# Side-chain swaps in a minibinder against acetolactate synthase

The target was acetolactate synthase from Vibrionales, possibly a single domain of it.

Target sequence: MKKTHTLVIDAHDKPELVERILRVVRHRGFTLRTVDMHHRQDEQNNVQIRLTVESIRSIDTLYHQLDKLWDITQVRLASQQVEALD

Starting minibinder: PSPDETLDGLIAFLRKNGVENVTERMPGERALSLEFKPNATAEEQLLAMTAAALFVKGKSQEEIEAVLRRLMQ

This is the structural model for those sequences.
């Protein structure tokens, strides 16, 4: 069953952050549909990234791999939307 | 150039490179939303996400374009 998930990522804004996130998403077989980026104006120069991804795979695989990245401080599953087959 | 002019240039670039829609949630909030075309490539997604990240950091159009040119090589 193909599902659409929204992950909310809080991270330090490092030069390689975007590439690492995208590499994980694509390597795990998820299709990236949307990205919402918000720069937090705090002392840490942090960014919040909301990803909407689509796959038949369990979101847990993506969640855990992103959570392991050094620059990511938190990953949250915000929503799940079930899509009909076909 | 003003933030609005930088955004207009960014939108035009993104639409040529795998992004179907670009939305600024609110002017001045340092936030940008991208919707990818179904056939967006890994390179297009990297370029678009990098451009968006730089824009929300407050980088100028010229700074963003310089980084993107380097990635495209």

All structures and binding effects here are model predictions, and experiments might show otherwise.

## 1. Ala31→Pro and Thr41→Ser

The first mutant combined Ala31→Pro with Thr41→Ser, and it underperformed the starting design in silico. Binder position 31 lay in the second strand, which paired with a target strand, and proline rested against target His38 as alanine had. In a binder loop, Ser41 lost the faint contact that Thr41 had made with target Arg26, while binder Met49 gained one with target Ile49.

Proline lacks a backbone NH and fits poorly in most strand positions, which may explain the result, though neither swap was tested alone. The starting design remained the baseline.

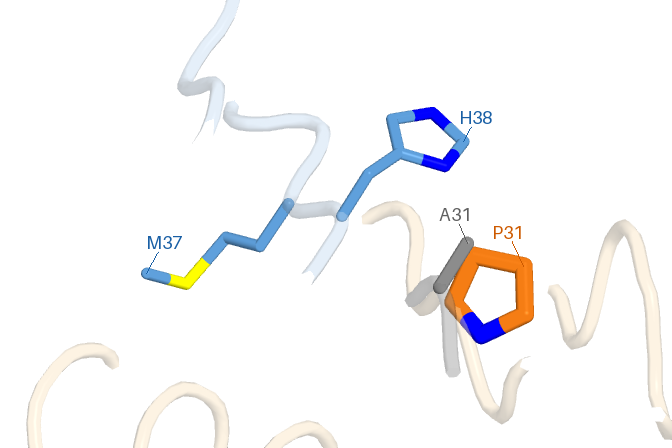
Ala31→Pro beside target Met37 and His38, with the old side chain in gray, the new one in orange and target residues in blue. Each close-up shows one of several predicted models, with close polar atoms joined by dashes; the text follows the consensus of the predictions, so the two can differ.

## 2. Glu29→Gly

With Glu29→Gly, the mutant outperformed the baseline in silico. Glu29, in the loop before the binder's pairing strand, had only grazed target His38 and His39, and glycine made no lasting contact. No new interaction explained the gain, although glycine's backbone freedom may have eased the turn into the strand. Gly29 was carried forward.

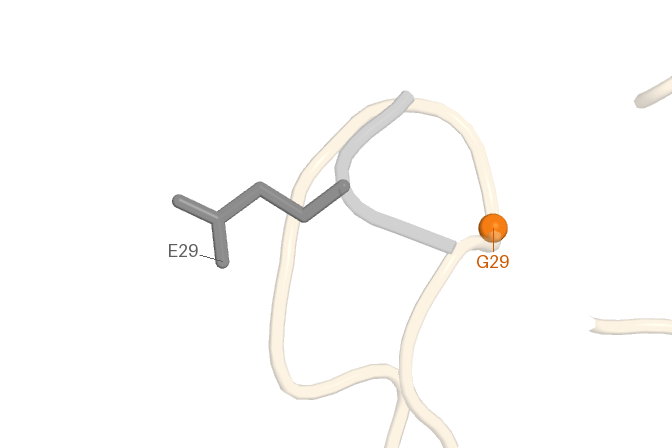
Glu29→Gly, with the earlier binder superimposed on the new pose.

## 3. Asp8→Glu

The swap Asp8→Glu left performance in silico about unchanged. It lengthened an acidic side chain in the binder's first helix, where neither residue engaged the target. Elsewhere, binder Val56 lost its contact with target Met37 at no evident cost. The baseline kept Asp8.

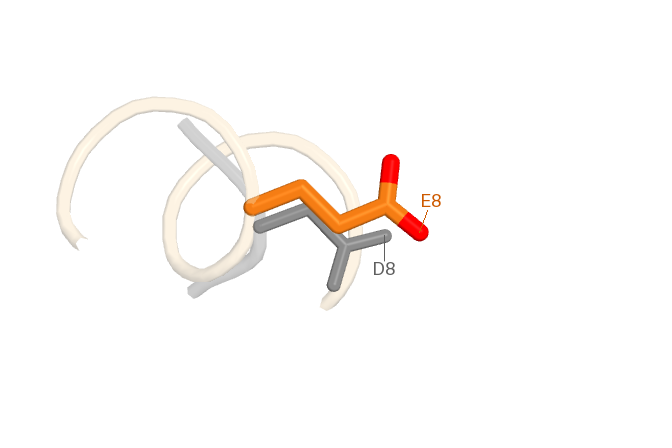
Asp8→Glu, with no target residue near enough to show.

## 4. Glu20→Ile and Ala31→Arg

Glu20→Ile and Ala31→Arg together outperformed the baseline in silico. Binder Arg31 kept alanine's contact with target His38 and also reached target Asp36, forming a salt bridge, although this brought it near the like charge of target Arg50. Binder Ser33 gained a hydrogen bond to the same aspartate, while binder Val56 slipped off target Met37.

Position 20, in the binder's first strand, had no stable target contact before or after. The interactions around target Asp36 were therefore the likelier source of the gain, but isoleucine favors strands and could have helped the fold. Both swaps entered the baseline.

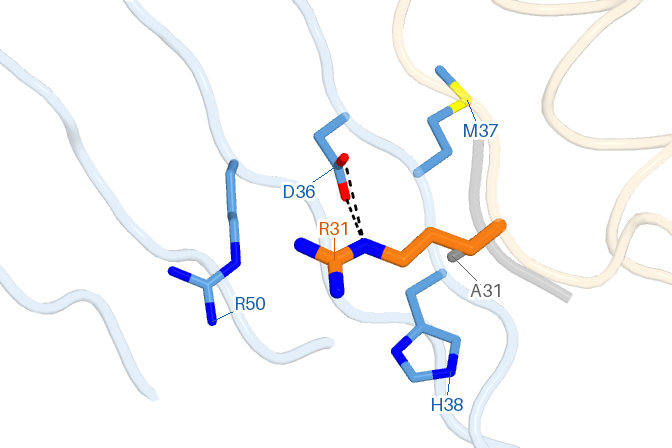
Ala31→Arg with target Asp36, Met37, His38 and Arg50.

## 5. Met49→Asp

The Met49→Asp mutant underperformed the baseline in silico by a wide margin. From the binder's second helix, Met49 had nestled among target Val18, Leu22, Val35 and Met37, a hydrophobic patch spanning a helix and a strand. The mutant could not be placed reliably on the target, so its contacts were unknown. Burying a carboxylate there would probably strip away its water without supplying a polar partner. Met49 stayed.

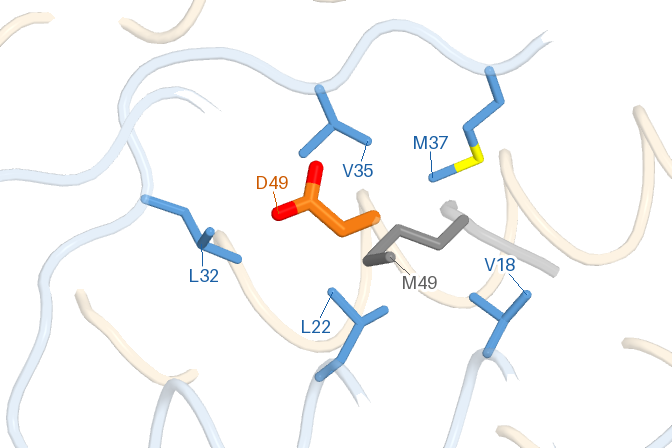
Met49→Asp with target Val18, Leu22, Leu32, Val35 and Met37.

## 6. Gly58→Glu

Gly58→Glu performed on a par with the baseline in silico. This binder loop position held no persistent target contact with either residue, which suggested that the added charge could stay in solvent. Binder Met26 lost its contact with target His38. The swap was not kept.

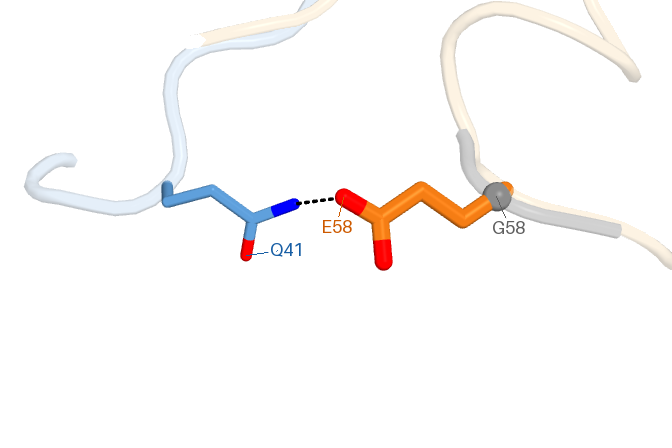
Gly58→Glu near target Gln41.

## 7. Ala40→Gly and Met49→Gln

Pairing Ala40→Gly with Met49→Gln gave a mutant that greatly underperformed the baseline in silico. Binder Ala40 had only brushed target Arg26 from a loop, whereas Met49 had filled the hydrophobic patch. No dependable arrangement of the new complex emerged.

Glutamine is about as long as methionine but ends in a polar amide, so it plausibly placed unsatisfied hydrogen-bonding groups among nonpolar side chains. A loop loosened by glycine could also have contributed. Both swaps were dropped.

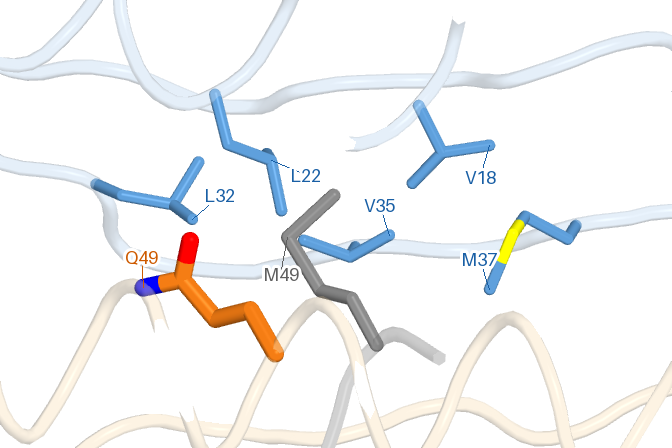
Met49→Gln with target Val18, Leu22, Leu32, Val35 and Met37.

## 8. Leu14→Phe

The mutant carrying Leu14→Phe outperformed the baseline in silico. Neither residue at this position in the binder's first helix made steady contact with the target. The changes appeared elsewhere: binder Leu34 settled against target Val35, and binder Val56 regained target Met37. The larger aromatic ring may have adjusted the binder's internal packing and so presented its strand and second helix better. Phe14 joined the baseline.

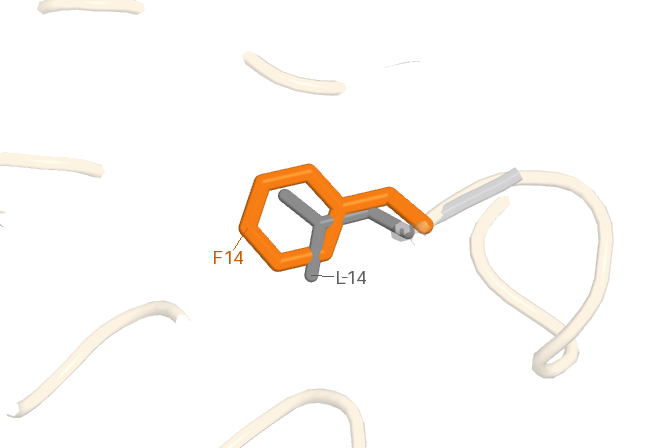
Leu14→Phe, with no target residue close enough to appear.

## 9. Arg31→Ile and Phe36→Gln

Arg31→Ile and Phe36→Gln came together, and the mutant sharply underperformed the baseline in silico. Its position on the target was too uncertain for contacts to be read. In the baseline, these residues had held opposite ends of the binder's pairing strand. Arg31 had formed the salt bridge with target Asp36, while Phe36 had laid its ring against target Leu32 and Val35 and bonded backbone to backbone with target Arg33.

Isoleucine cannot form a salt bridge, and glutamine is a poor substitute for a nonpolar ring, so either loss could have mattered. The baseline was unchanged.

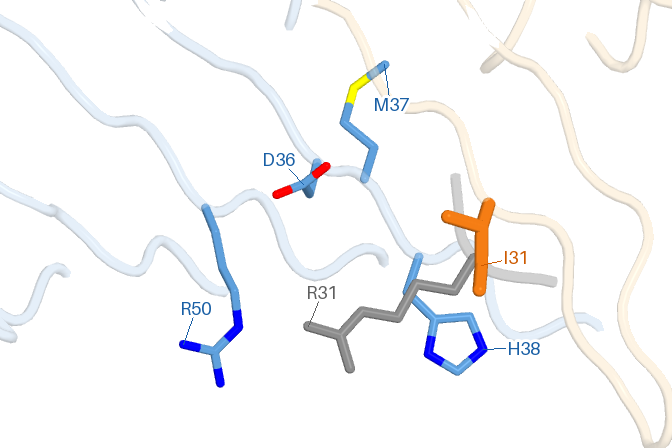
Arg31→Ile with target Asp36, Met37, His38 and Arg50.

## 10. Leu34→Ile and Lys37→Met

With Leu34→Ile and Lys37→Met, the mutant roughly matched the baseline in silico. Binder Ile34 preserved the backbone hydrogen bond with target Val35 but not leucine's packing against it. The binder's loop position 37 stayed out of the interface, and binder Met49 and Ala53 both lost contact with target Met37. Another hydrophobic residue thus seemed acceptable at position 34, but neither swap was adopted.

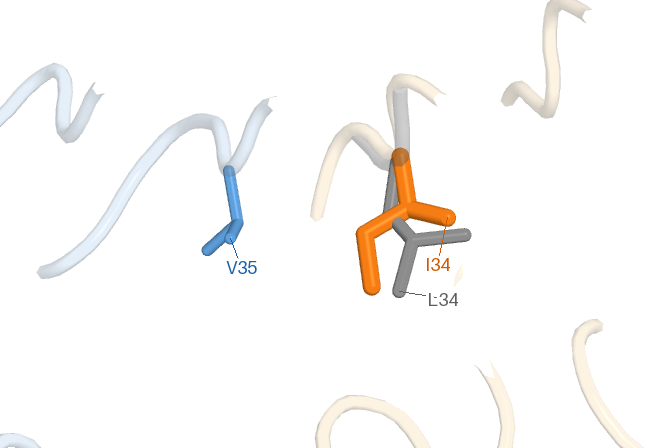
Leu34→Ile beside target Val35.

## 11. Gln45→Arg

Gln45→Arg made little difference in silico. In the binder's second helix, Gln45 had touched target Leu22 and Leu32 and hydrogen-bonded to target Arg26. Arginine kept only target Leu32 as a partner, adding a hydrogen bond to its backbone.

Binder Phe36, Leu46 and Met49 picked up target Arg33, Leu22 and Ile49, respectively, while binder Ala53 lost target Met37. Gains and losses apparently balanced, and the baseline retained Gln45.

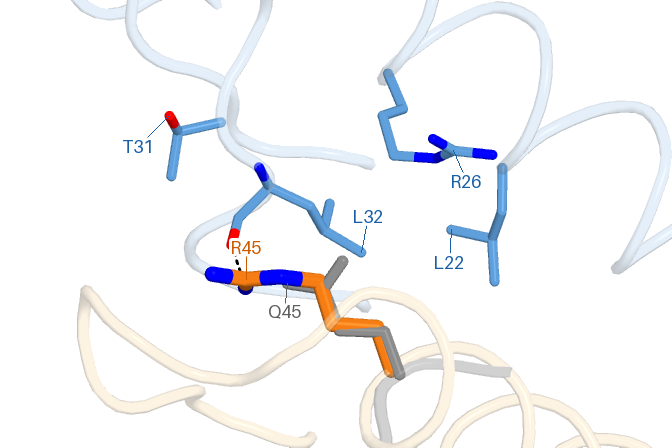
Gln45→Arg with target Leu22, Arg26, Thr31 and Leu32.

## 12. Glu35→Asp and Phe36→Ser

The combination of Glu35→Asp and Phe36→Ser heavily underperformed the baseline in silico. On the binder's pairing strand, Glu35 had leaned on target Thr34, and Phe36 had covered target Leu32 and Val35. The mutant yielded no trustworthy bound structure.

Serine is too small and polar to cover that surface as a ring does. The result echoed the Phe36→Gln mutant and pointed to the loss of phenylalanine, though each case included a second swap. Neither change was kept.

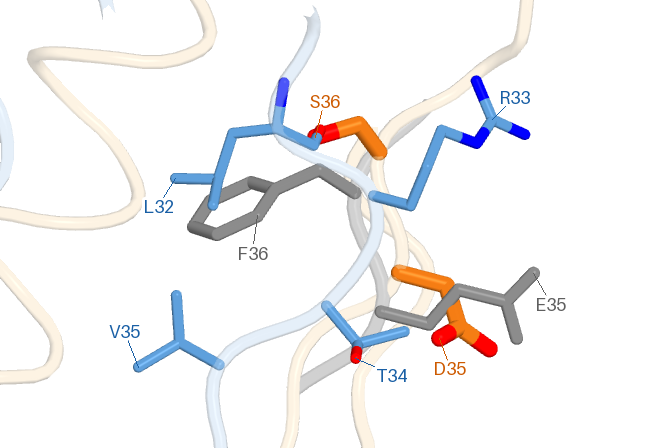
Phe36→Ser and Glu35→Asp with target Leu32, Arg33, Thr34 and Val35.

## 13. Lys37→Glu and Ala52→Met

A mutant with Lys37→Glu and Ala52→Met underperformed the baseline in silico by a large margin. Ala52, in the binder's second helix, had just reached target Met37, whereas methionine pressed against target Val35, Asp36 and Met37. Binder Leu46 also gained target Leu22. However, binder Ser33 lost its hydrogen bond to target Asp36, and binder Met26 and Leu34 came away from target His38 and Val35, respectively.

The added bulk may have crowded the paired strands. Binder position 37 still had no steady target contact, but an effect of its charge reversal could not be excluded. Both swaps were discarded.

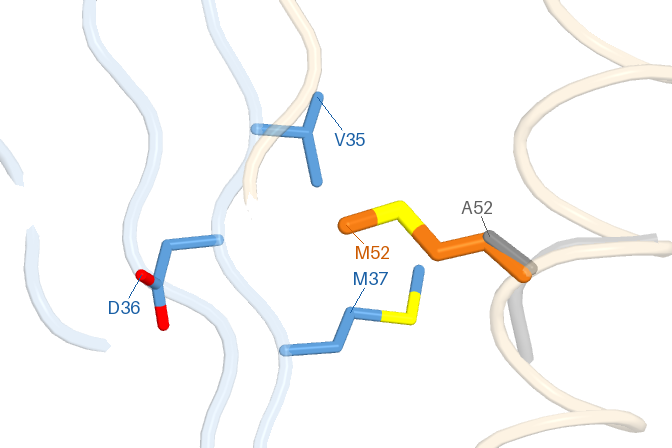
Ala52→Met with target Val35, Asp36 and Met37.

## 14. Glu35→Asp and Met49→Ser

Glu35→Asp with Met49→Ser came out about level with the baseline in silico. Binder Asp35 kept the contact with target Thr34, while Ser49 only skimmed target Val18, Leu22, Val35 and Met37. Binder Phe36 gained target Arg33, and binder Leu46 took up target Leu22. Binder Gln45 lost that leucine and its hydrogen bond to target Arg26.

Methionine was therefore not indispensable at position 49. Small, neutral serine may have left the patch underfilled without forcing a charge or a long polar group into it, although the baseline had also acquired Phe14 since aspartate and glutamine were tried. The tolerance of Asp35 further implicated Phe36→Ser in mutant 12. The baseline stood.

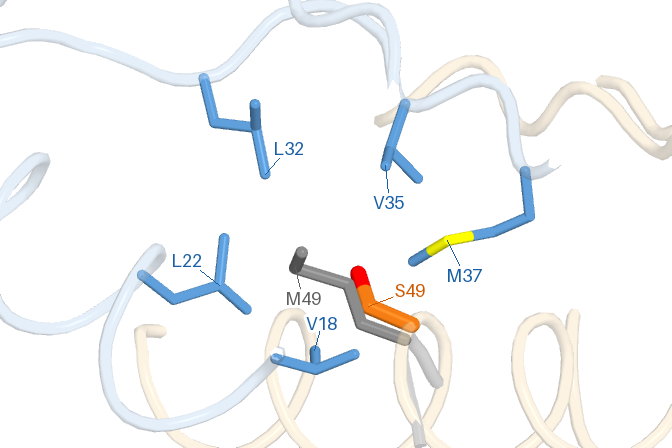
Met49→Ser with target Val18, Leu22, Leu32, Val35 and Met37.

## 15. Ala53→Ser and Val56→Asn

The swaps Ala53→Ser and Val56→Asn produced no clear change in silico. Both lay in the binder's second helix. Ser53 still touched target Met37 and added a hydrogen bond to target His39, while Asn56 exchanged valine's packing against those residues for a hydrogen bond to the backbone of target Met37.

Binder Arg30 lost its backbone bond with target His39 and its contact with target Gln41, and binder Met26 left target His38. The new polar interactions may have merely offset these losses. Neither swap was carried forward.

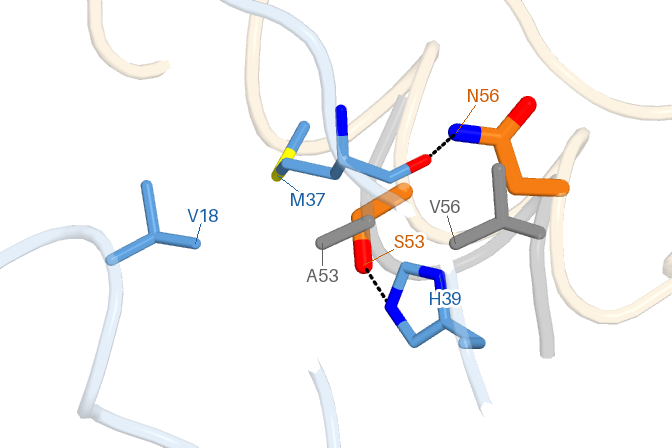
Val56→Asn and Ala53→Ser with target Val18, Met37 and His39.

## 16. Leu34→Lys

After the swap Leu34→Lys, the binder greatly underperformed the baseline in silico. Lysine kept the backbone hydrogen bond with target Val35 but lost the packing against it. Binder Phe36 and Ala52 gained contacts with target Arg33 and Met37, respectively, and binder Arg30 lost target Gln41.

Isoleucine had given up the same Val35 packing without an evident penalty, so that loss alone was a poor explanation. More likely, lysine's charge was unwelcome in the nonpolar surroundings of position 34. Leu34 stayed.

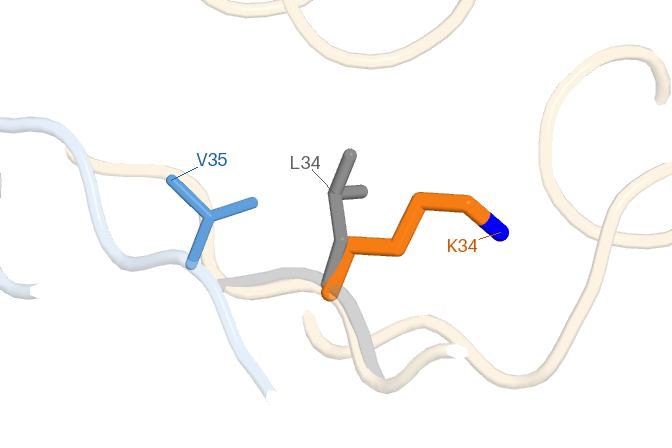
Leu34→Lys beside target Val35.

## The final design

The best design was mutant 8, carrying Leu14→Phe, Glu20→Ile, Glu29→Gly and Ala31→Arg. It far outperformed the starting design in silico, and its interface was predicted with confidence.

Final sequence: PSPDETLDGLIAFFRKNGVINVTERMPGGRRLSLEFKPNATAEEQLLAMTAAALFVKGKSQEEIEAVLRRLMQ

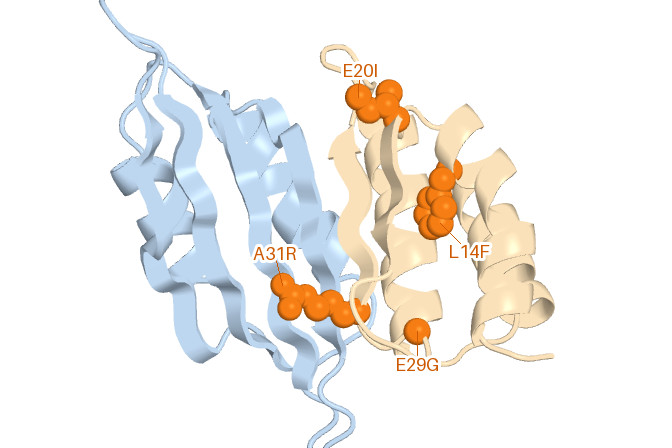
The final complex, with the target in pale blue, the binder in pale orange and the side chains that differ from the start as orange spheres.

## What this target wants from a binder

The predictions favored a binder strand paired along the target's strand, with backbone hydrogen bonds from binder Arg30, Leu32, Leu34 and Phe36 to target His39, Met37, Val35 and Arg33, respectively. On this strand, the preferred designs had arginine at 31 and serine at 33 to engage target Asp36, a hydrophobic residue at 34, and phenylalanine at 36 over target Leu32 and Val35.

The binder's second helix carried most of the remaining interface. Its Met49 filled the hydrophobic patch, though serine was tolerated, and its Ala53 and Val56 met target Met37, where small hydrogen-bonding residues did about as well. On either side, binder Gln45 hydrogen-bonded to target Arg26, an interaction that proved replaceable, and binder Lys57, which was never varied, formed a salt bridge with target Asp13. Away from direct contact, the predictions favored Phe14 and Gly29 in the binder.

They argued against lysine at binder position 34 and aspartate at 49. With less certainty, because the swaps came in pairs, they also disfavored proline at 31, a polar replacement for the ring at 36, glutamine at 49 and a bulky side chain at 52.